# Minibinder design against a Rhodoplanes DUF3574 domain-containing protein

Target sequence: MLFHGPLLVAGVAAFGAAPGVAQEIVCPAGETRSVVTELFFGRDGGGRRVVTAARWEAFLAHEITPRFPNGLTVIDARGQWRDPAGGRITREATKLVVLVTPADAASGTASRQDRVAAIVDTYKRRFRQKSVLVLTRPACARF

Starting minibinder, 63 residues: MRVNVKLDDGSRVTYAELYRRGDRAVLQLDVERDGEVQRFIYESSDPAAYDTFAAILRALAAR

Predicted structure:
């Protein structure tokens, strides 16, 4: 006469967690509250490849790695967008860079935001790019 | 799917979608700035691309 099967609370209805409510991520023990930053670097300009493989490797080594030395991921992609003014579709090779940093970085050094801005501004000036799409999200990470 | 996520530069992601086309992962992001919407489509056959794009989509959906 034993009850079988757990009582499934299938309705994990999070009554206090609605979209649009400011919320802080809580990480399991052994994981660090972190910020993931995705940067989408277009490699073309004026219909030609401006950022060659050699130029990319130099930019990665000299501008990105020194600012984020603990590791990063680079994914090759192809991007497409419509130019706002002309309606023209632009297609170009793209490097997607994924950075993971602790959310509580110490004061007294350049913030994560300042370091990302420096990378983006340098990329835009050096390669005459108009924009770099940057996405930022919370995560739990083990370092 | 429809989303509403403000980015650090003041723009806003308003739509996101992930699908496969053959061996490629495809991520669509619609970004609105100053009333103008720009559609970005990123595709990749990199083995890590689908899971990376899926993590982006899940994060946008949770906000």
């Amino acid at each position: 006469m034993l009850f079988h099967g757990p009582l499934l609370v299938a309705g994990v209805a999070a009554f206090g967690a609605a979209p649009g409510v400011a919320q802080e991520i809580v990480c399991p023990a052994g994981e660090t509250r972190s910020v993931v930053t995705e940067l989408f670097f277009g490699r073309d300009g004026g219909g030609r490849r401006v950022v060659t493989a050699a130029r990319w490797e130099a930019f990665l080594a000299h501008e990105i790695t020194p600012r984020f030395p603990n590791g990063l991921t680079v994914i090759d992609a192809r991007g497409q967008w419509r130019d706002p003014a002309g309606g023209r579709i632009t297609r170009e090779a793209t490097k997607l860079v994924v950075l993971v940093t602790p959310a509580d970085a110490a004061s007294g050094t350049a913030s994560r935001q300042d370091r990302v801005a420096a990378i983006v501004d340098t990329y835009k000036r050096r390669f005459r790019q108009k924009s770099v799409l940057v996405l930022t999200r919370p995560a739990c990470a083990r370092f | 799917m429809r989303v509403n996520v403000k980015l650090d530069d003041g723009s806003r992601v308003t739509y996101a979608e992930l699908y496969r086309r053959g061996d490629r992962a495809v991520l669509q992001l619609d970004v609105e700035r100053d009333g103008e919407v720009q559609r970005f489509i990123y595709e990749s056959s990199d083995p890590a691309a689908y899971d990376t794009f899926a993590a982006i989509l899940r994060a946008l959906a949770a906000r």

The site lay along the target strand from I75 to R82 and across the neighboring sheet face, which included F40, L96, V98, L133 and L135. The binder's fourth strand paired with it through backbone hydrogen bonds, binder I41 to target Q80 and binder E43 to target R78. The binder's helix rested on the sheet between target I75 and R137.

All structures and binding outcomes here were computed, not measured. A script chose each design's mutations and applied them to the baseline, the best design up to that point. Mutations always refer to the binder.

## L29F, A49M, T52D

Given L29F, A49M and T52D, the binder was predicted to bind far worse than the start, and it could not be placed reliably. Binder T52 had rested on target I75, while binder A49 and L29 only grazed the site. A charge beside that isoleucine may have been costly, though either larger side chain could also have interfered.

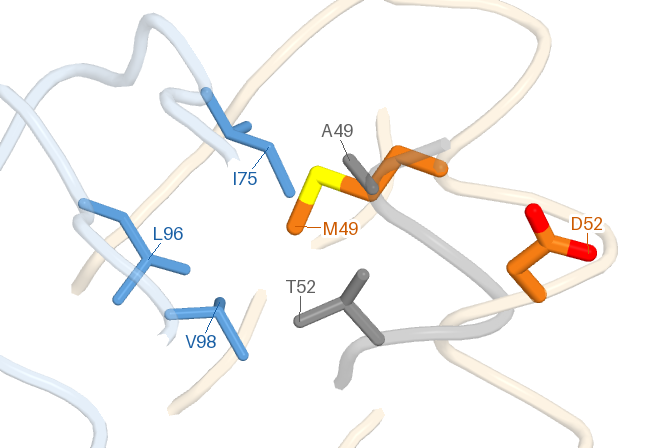
T52D and A49M overlaid on the earlier pose, with old side chains gray, new ones orange and target I75, L96 and V98 blue. Each close-up shows one of several predicted models, with close polar atoms joined by dashes; the text counts only contacts that most of the models share.

## L29K, I41N, S44R

The modelled interaction of the L29K, I41N and S44R variant lost much of the baseline's strength, leaving no dependable pose. Binder S44 had hydrogen-bonded to the backbone of target D76 and sat against A77, where arginine may not have fitted. L29K also put a charge near hydrophobic target L133 and L135.

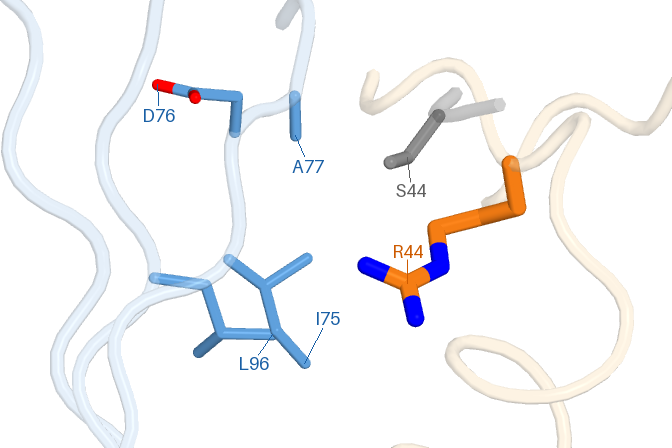
S44R overlaid on the earlier pose, beside target I75, D76 and A77.

## F40V, I41T, Y42D

Predicted affinity with F40V, I41T and Y42D declined steeply, and the binder's position became uncertain. Binder F40 had touched target W81, and binder Y42 had covered target F40, G79, T94 and L133. Removing both rings while adding a carboxylate probably left this largely nonpolar patch poorly matched.

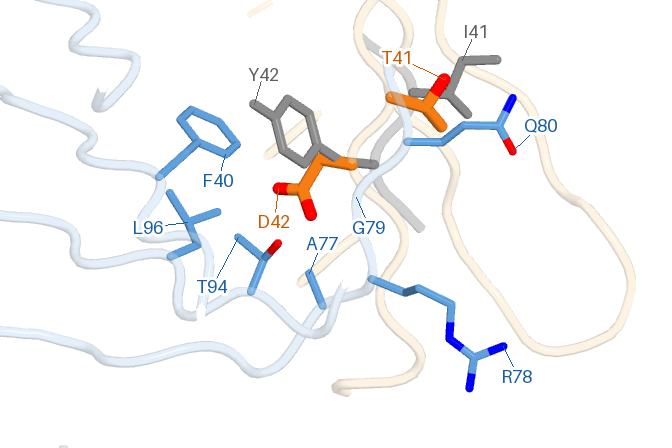
Y42D and I41T overlaid on the earlier pose, near target F40, G79, Q80 and T94.

## L7I, Y42E, A55Q

Carrying L7I, Y42E and A55Q, the binder was expected to bind worse than the baseline. Binder E42 still reached target F40 and hydrogen-bonded to T94, but lacked the tyrosine's contacts with G79 and L133. The new bond may not have repaid the cost of partly burying a charge. Binder I7 kept the contact with target L135.

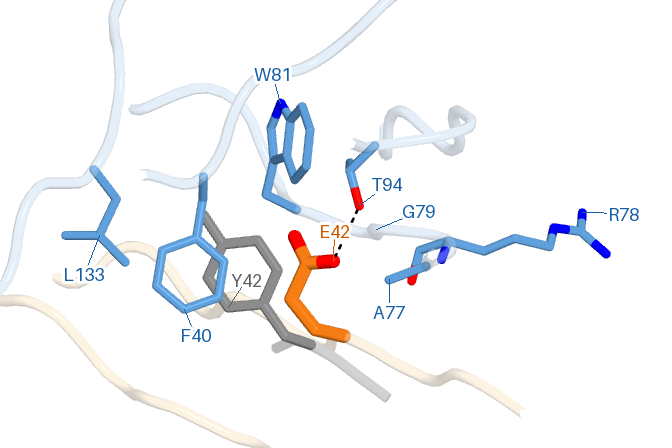
Y42E among target F40, G79, T94 and L133.

## Q38K, Y42A, R63Q

For Q38K, Y42A and R63Q, the prediction was better binding, and this design became the baseline. Binder A42 touched only target F40. Binder K38 stayed on target W81 and P84, but positions 38 and 63 lost their hydrogen bonds to the target backbone.

The pose shifted, bringing binder V31 onto target W81, binder R39 into a backbone hydrogen bond with target R82, and binder F40 against target F40. Removing the bulky tyrosine may have let the strand settle differently, although no mutation was tested alone.

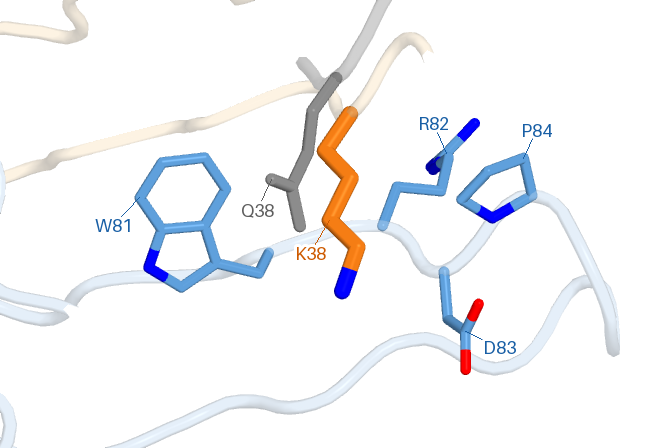
Q38K beside target W81, R82, D83 and P84.

## V13W, A42V, A55D

With V13W, A42V and A55D, the binder was likely to bind far worse, and no trustworthy complex emerged. Binder A42 had met target F40, and binder V13 had brushed target L135. Extra bulk at either position could have disturbed the fit.

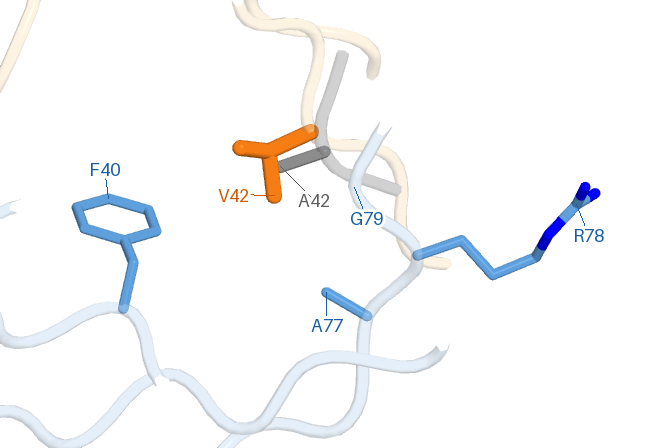
A42V near target F40, A77, R78 and G79.

## F40P, I56V, A59P

The computed interaction of the F40P, I56V and A59P variant weakened greatly, with no clear pose. Binder F40 had contacted target F40, G79, W81 and L133, while binder I56 and A59 formed part of the helix's footprint. Proline lacks a backbone NH, so placing one in the pairing strand and another in the helix plausibly distorted both.

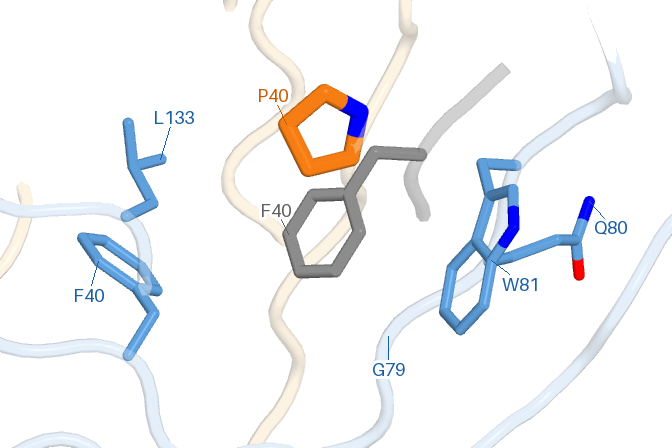
F40P against target F40, G79, W81 and L133.

## V13R, E36L, A42N

Expected affinity with V13R, E36L and A42N fell far below the baseline, and the binder could not be located confidently. E36L removed a negative charge near target D83, but any benefit was outweighed. Polar side chains near target F40 and L135, from binder N42 and R13 respectively, were possible causes.

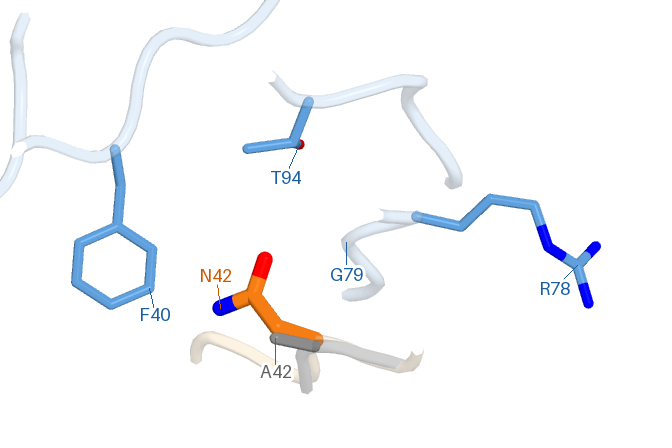
A42N near target F40, G79 and T94.

## F40L, I41L, A55D

Carrying F40L, I41L and A55D, the binder was predicted to bind far worse. Binder L40 retained target F40 and W81 but no longer reached G79 or L133, and binder V31 and F53 lost their contacts with the target's aromatic rings. Binder L41 preserved the backbone bond to target Q80. A new salt bridge from binder D55 to target R137, with some added packing elsewhere, apparently could not offset the thinner hydrophobic coverage.

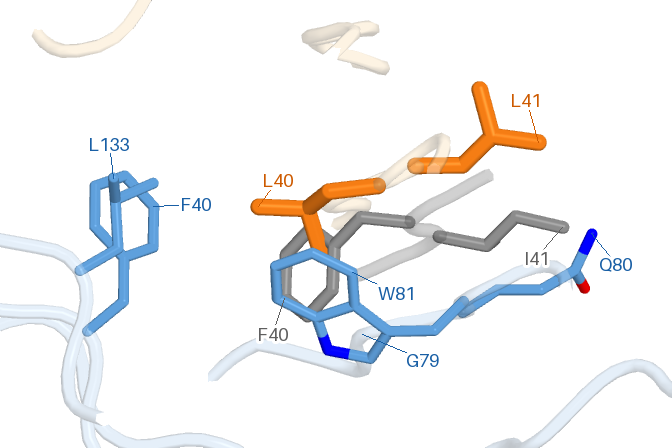
F40L and I41L with target F40, Q80, W81 and L133.

## Y15R, K38Q, A42Y

For Y15R, K38Q and A42Y, the computed call was far worse. Binder Y42 regained its original contacts, and binder R15 made no lasting ones. The pose shifted, however, and the contacts that binder V31, R39 and F40 had gained earlier disappeared. This suggested that the rings at binder positions 40 and 42 competed for one patch, though K38Q could also have contributed.

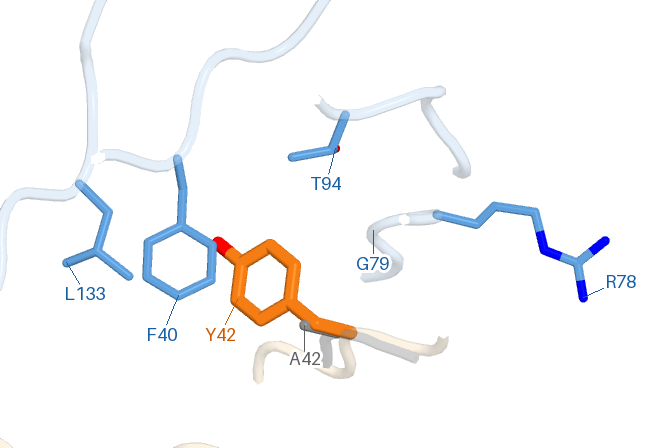
A42Y among target F40, G79, T94 and L133.

## L29W, R39Y, I41F

The modelled effect of L29W, R39Y and I41F was sharply reduced target engagement, without a reliable pose. Binder R39 and I41 had paired with the backbone of target R82 and Q80. Aromatic residues can make those same bonds, so the old contacts did not explain the loss; crowding by three large rings was one possibility.

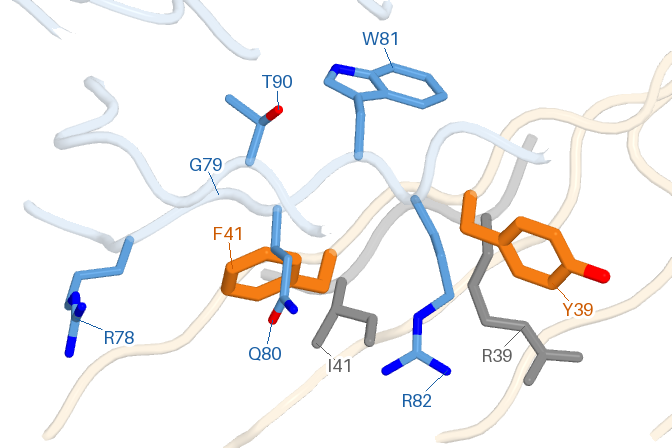
I41F and R39Y overlaid on the earlier pose, along target Q80, W81 and R82.

## N4D, F40R, A42Y, T52I

Given N4D, F40R, A42Y and T52I, the binder was predicted to bind better, and all four were carried forward. Binder Y42 again covered target F40, G79, T94 and L133, while binder R40 hydrogen-bonded to target S131 in place of the phenylalanine's packing. Binder I52 kept target I75 and also reached V98, a nonpolar pair better matched to isoleucine than to threonine. Binder D4 made no stable contact.

The gain came despite lost contacts at binder V31, R39 and F53. Tyrosine may have fitted better without a competing ring at binder position 40, or T52I may have supplied the improvement.

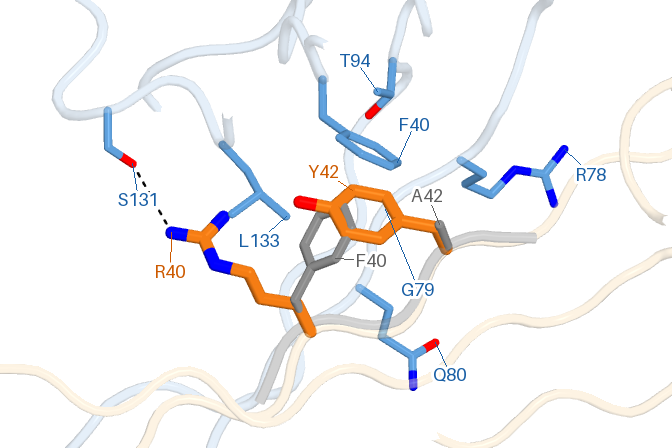
A42Y and F40R with target F40, T94, S131 and L133.

## L7Y, A55L, I56V, A59G

The predicted interaction of the L7Y, A55L, I56V and A59G variant lost a great deal of strength, and its geometry was unresolved. Binder L7 had leaned on target L135, and binder I56 on target E38, F40 and L135. Tyrosine may have crowded that area while the shorter valine left a gap.

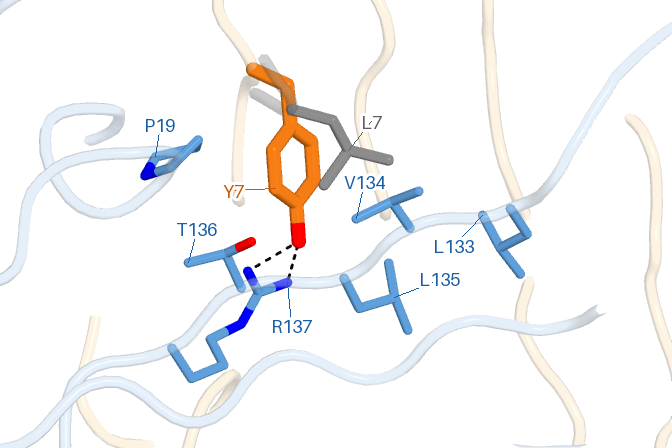
L7Y beside target L133, L135 and R137.

## Y19R, E36V, A59G

Computed affinity with Y19R, E36V and A59G improved, making this the new baseline. Binder V36 lay against target P84, a nonpolar contact the glutamate had not made. Binder G59 only skimmed target R137, where alanine had packed, and binder R19 had no persistent contact. Elsewhere, binder F53 gained target L96 and binder Y42 lost target L133. The valine offered the most direct explanation, but its effect was not isolated.

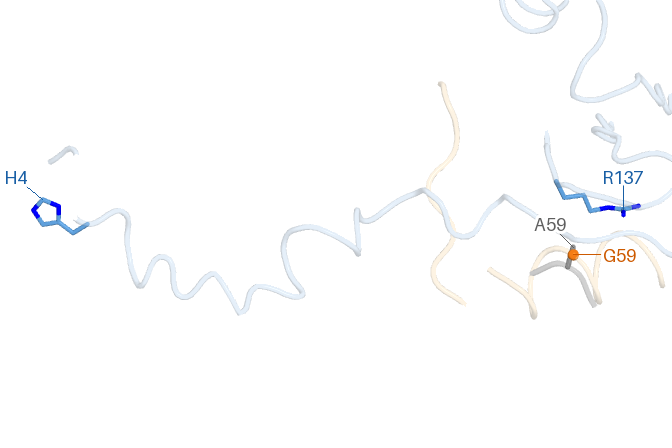
A59G near target H4 and R137.

## L7D, S44H, D46F, I56Y

Carrying L7D, S44H, D46F and I56Y, the binder was expected to bind far worse, and no convincing pose was found. All four positions had touched the target. L7D put a charge by target L135, and the other three introduced rings where smaller side chains had fitted, so both polarity and crowding may have contributed.

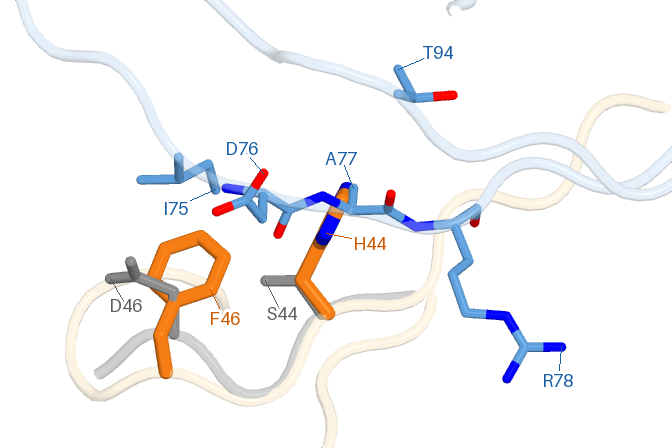
S44H and D46F overlaid on the earlier pose, beside target I75, D76 and A77.

## L29I, I41V, A55M

For L29I, I41V and A55M, the prediction was worse binding. Binder V41 kept the backbone bond to target Q80, and the other two positions remained marginal. Binder I52 lost target V98, hinting at a small helix movement, but the mutated residues' own contacts did not explain the decline.

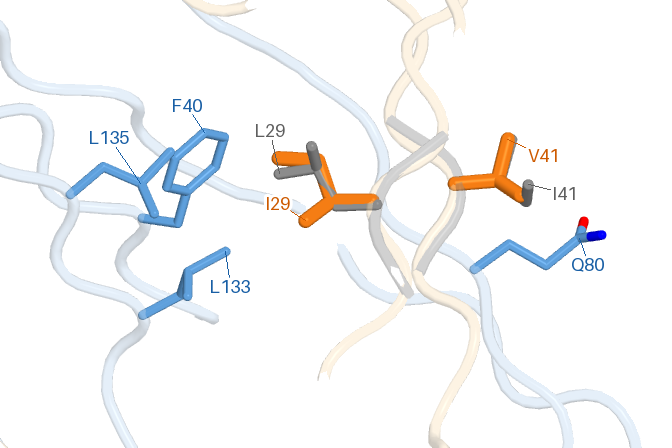
I41V and L29I with target F40, Q80, L133 and L135.

## D8V, R39F, E43D

The modelled effect of D8V, R39F and E43D was reduced target engagement. Binder D43 kept its backbone bond to target R78 and added packing and a salt bridge there, while binder V8 and F39 contributed little contact. The contacts therefore gave no reason for the loss. Aspartate's low strand propensity or newly exposed hydrophobic groups might have mattered.

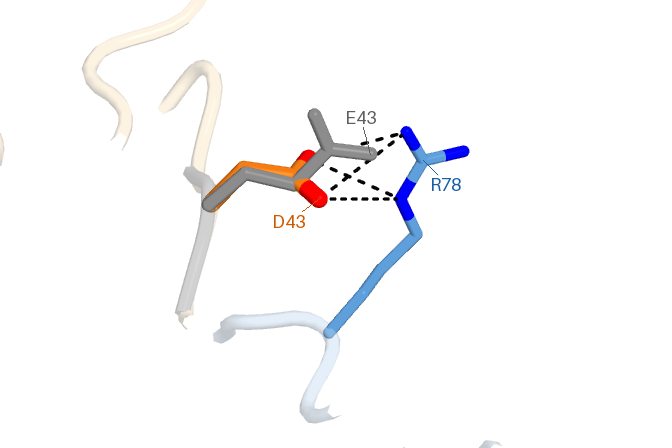
E43D beside target R78.

## The best design and what the target favored

The best design was the one produced by Y19R, E36V and A59G, and it was predicted to bind far better than the start. It also carried N4D, Q38K, F40R, T52I and R63Q, with position 42 back at tyrosine.

Final sequence: MRVDVKLDDGSRVTYAELRRRGDRAVLQLDVERDGVVKRRIYESSDPAAYDIFAAILRGLAAQ

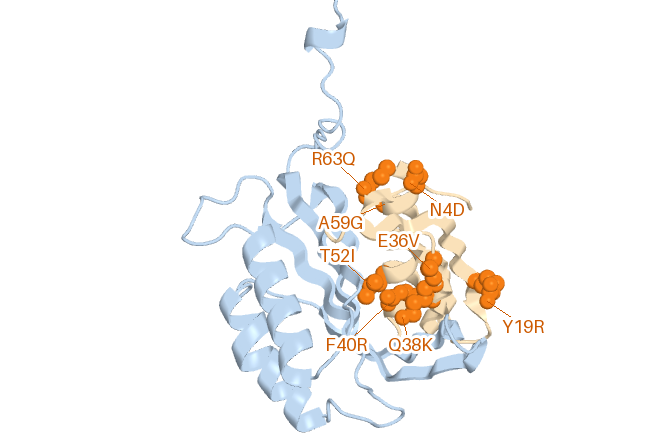
The final complex, with the target pale blue, the binder pale orange and side chains that differ from the start as orange spheres.

The predictions favored a paired strand backed by hydrophobic packing. In the confidently modelled final complex, binder I41, E43 and S44 hydrogen-bonded to the backbone of target Q80, R78 and D76. Binder Y42 covered target F40, G79 and T94, while binder R40 now lay against target L133. A single aromatic ring across binder positions 40 and 42 featured in every improved design.

Around that center, the predictions favored nonpolar side chains: binder L7 on target L135, V36 on target P84, I52 on target I75 and V98, F53 on target L96, and I56 on target E38 and F40. Polar residues served at the edges, with binder K38 on target W81 and binder Q63 bonded to the backbone of target T136.

Designs fared worse in prediction when they contained acidic residues at binder positions 7, 42 or 52, bulky ones at 29 or 44, or prolines in the strand and helix. Added salt bridges to target R78 or R137 did not rescue their designs. Because mutations always came in groups, each of these preferences remained an inference.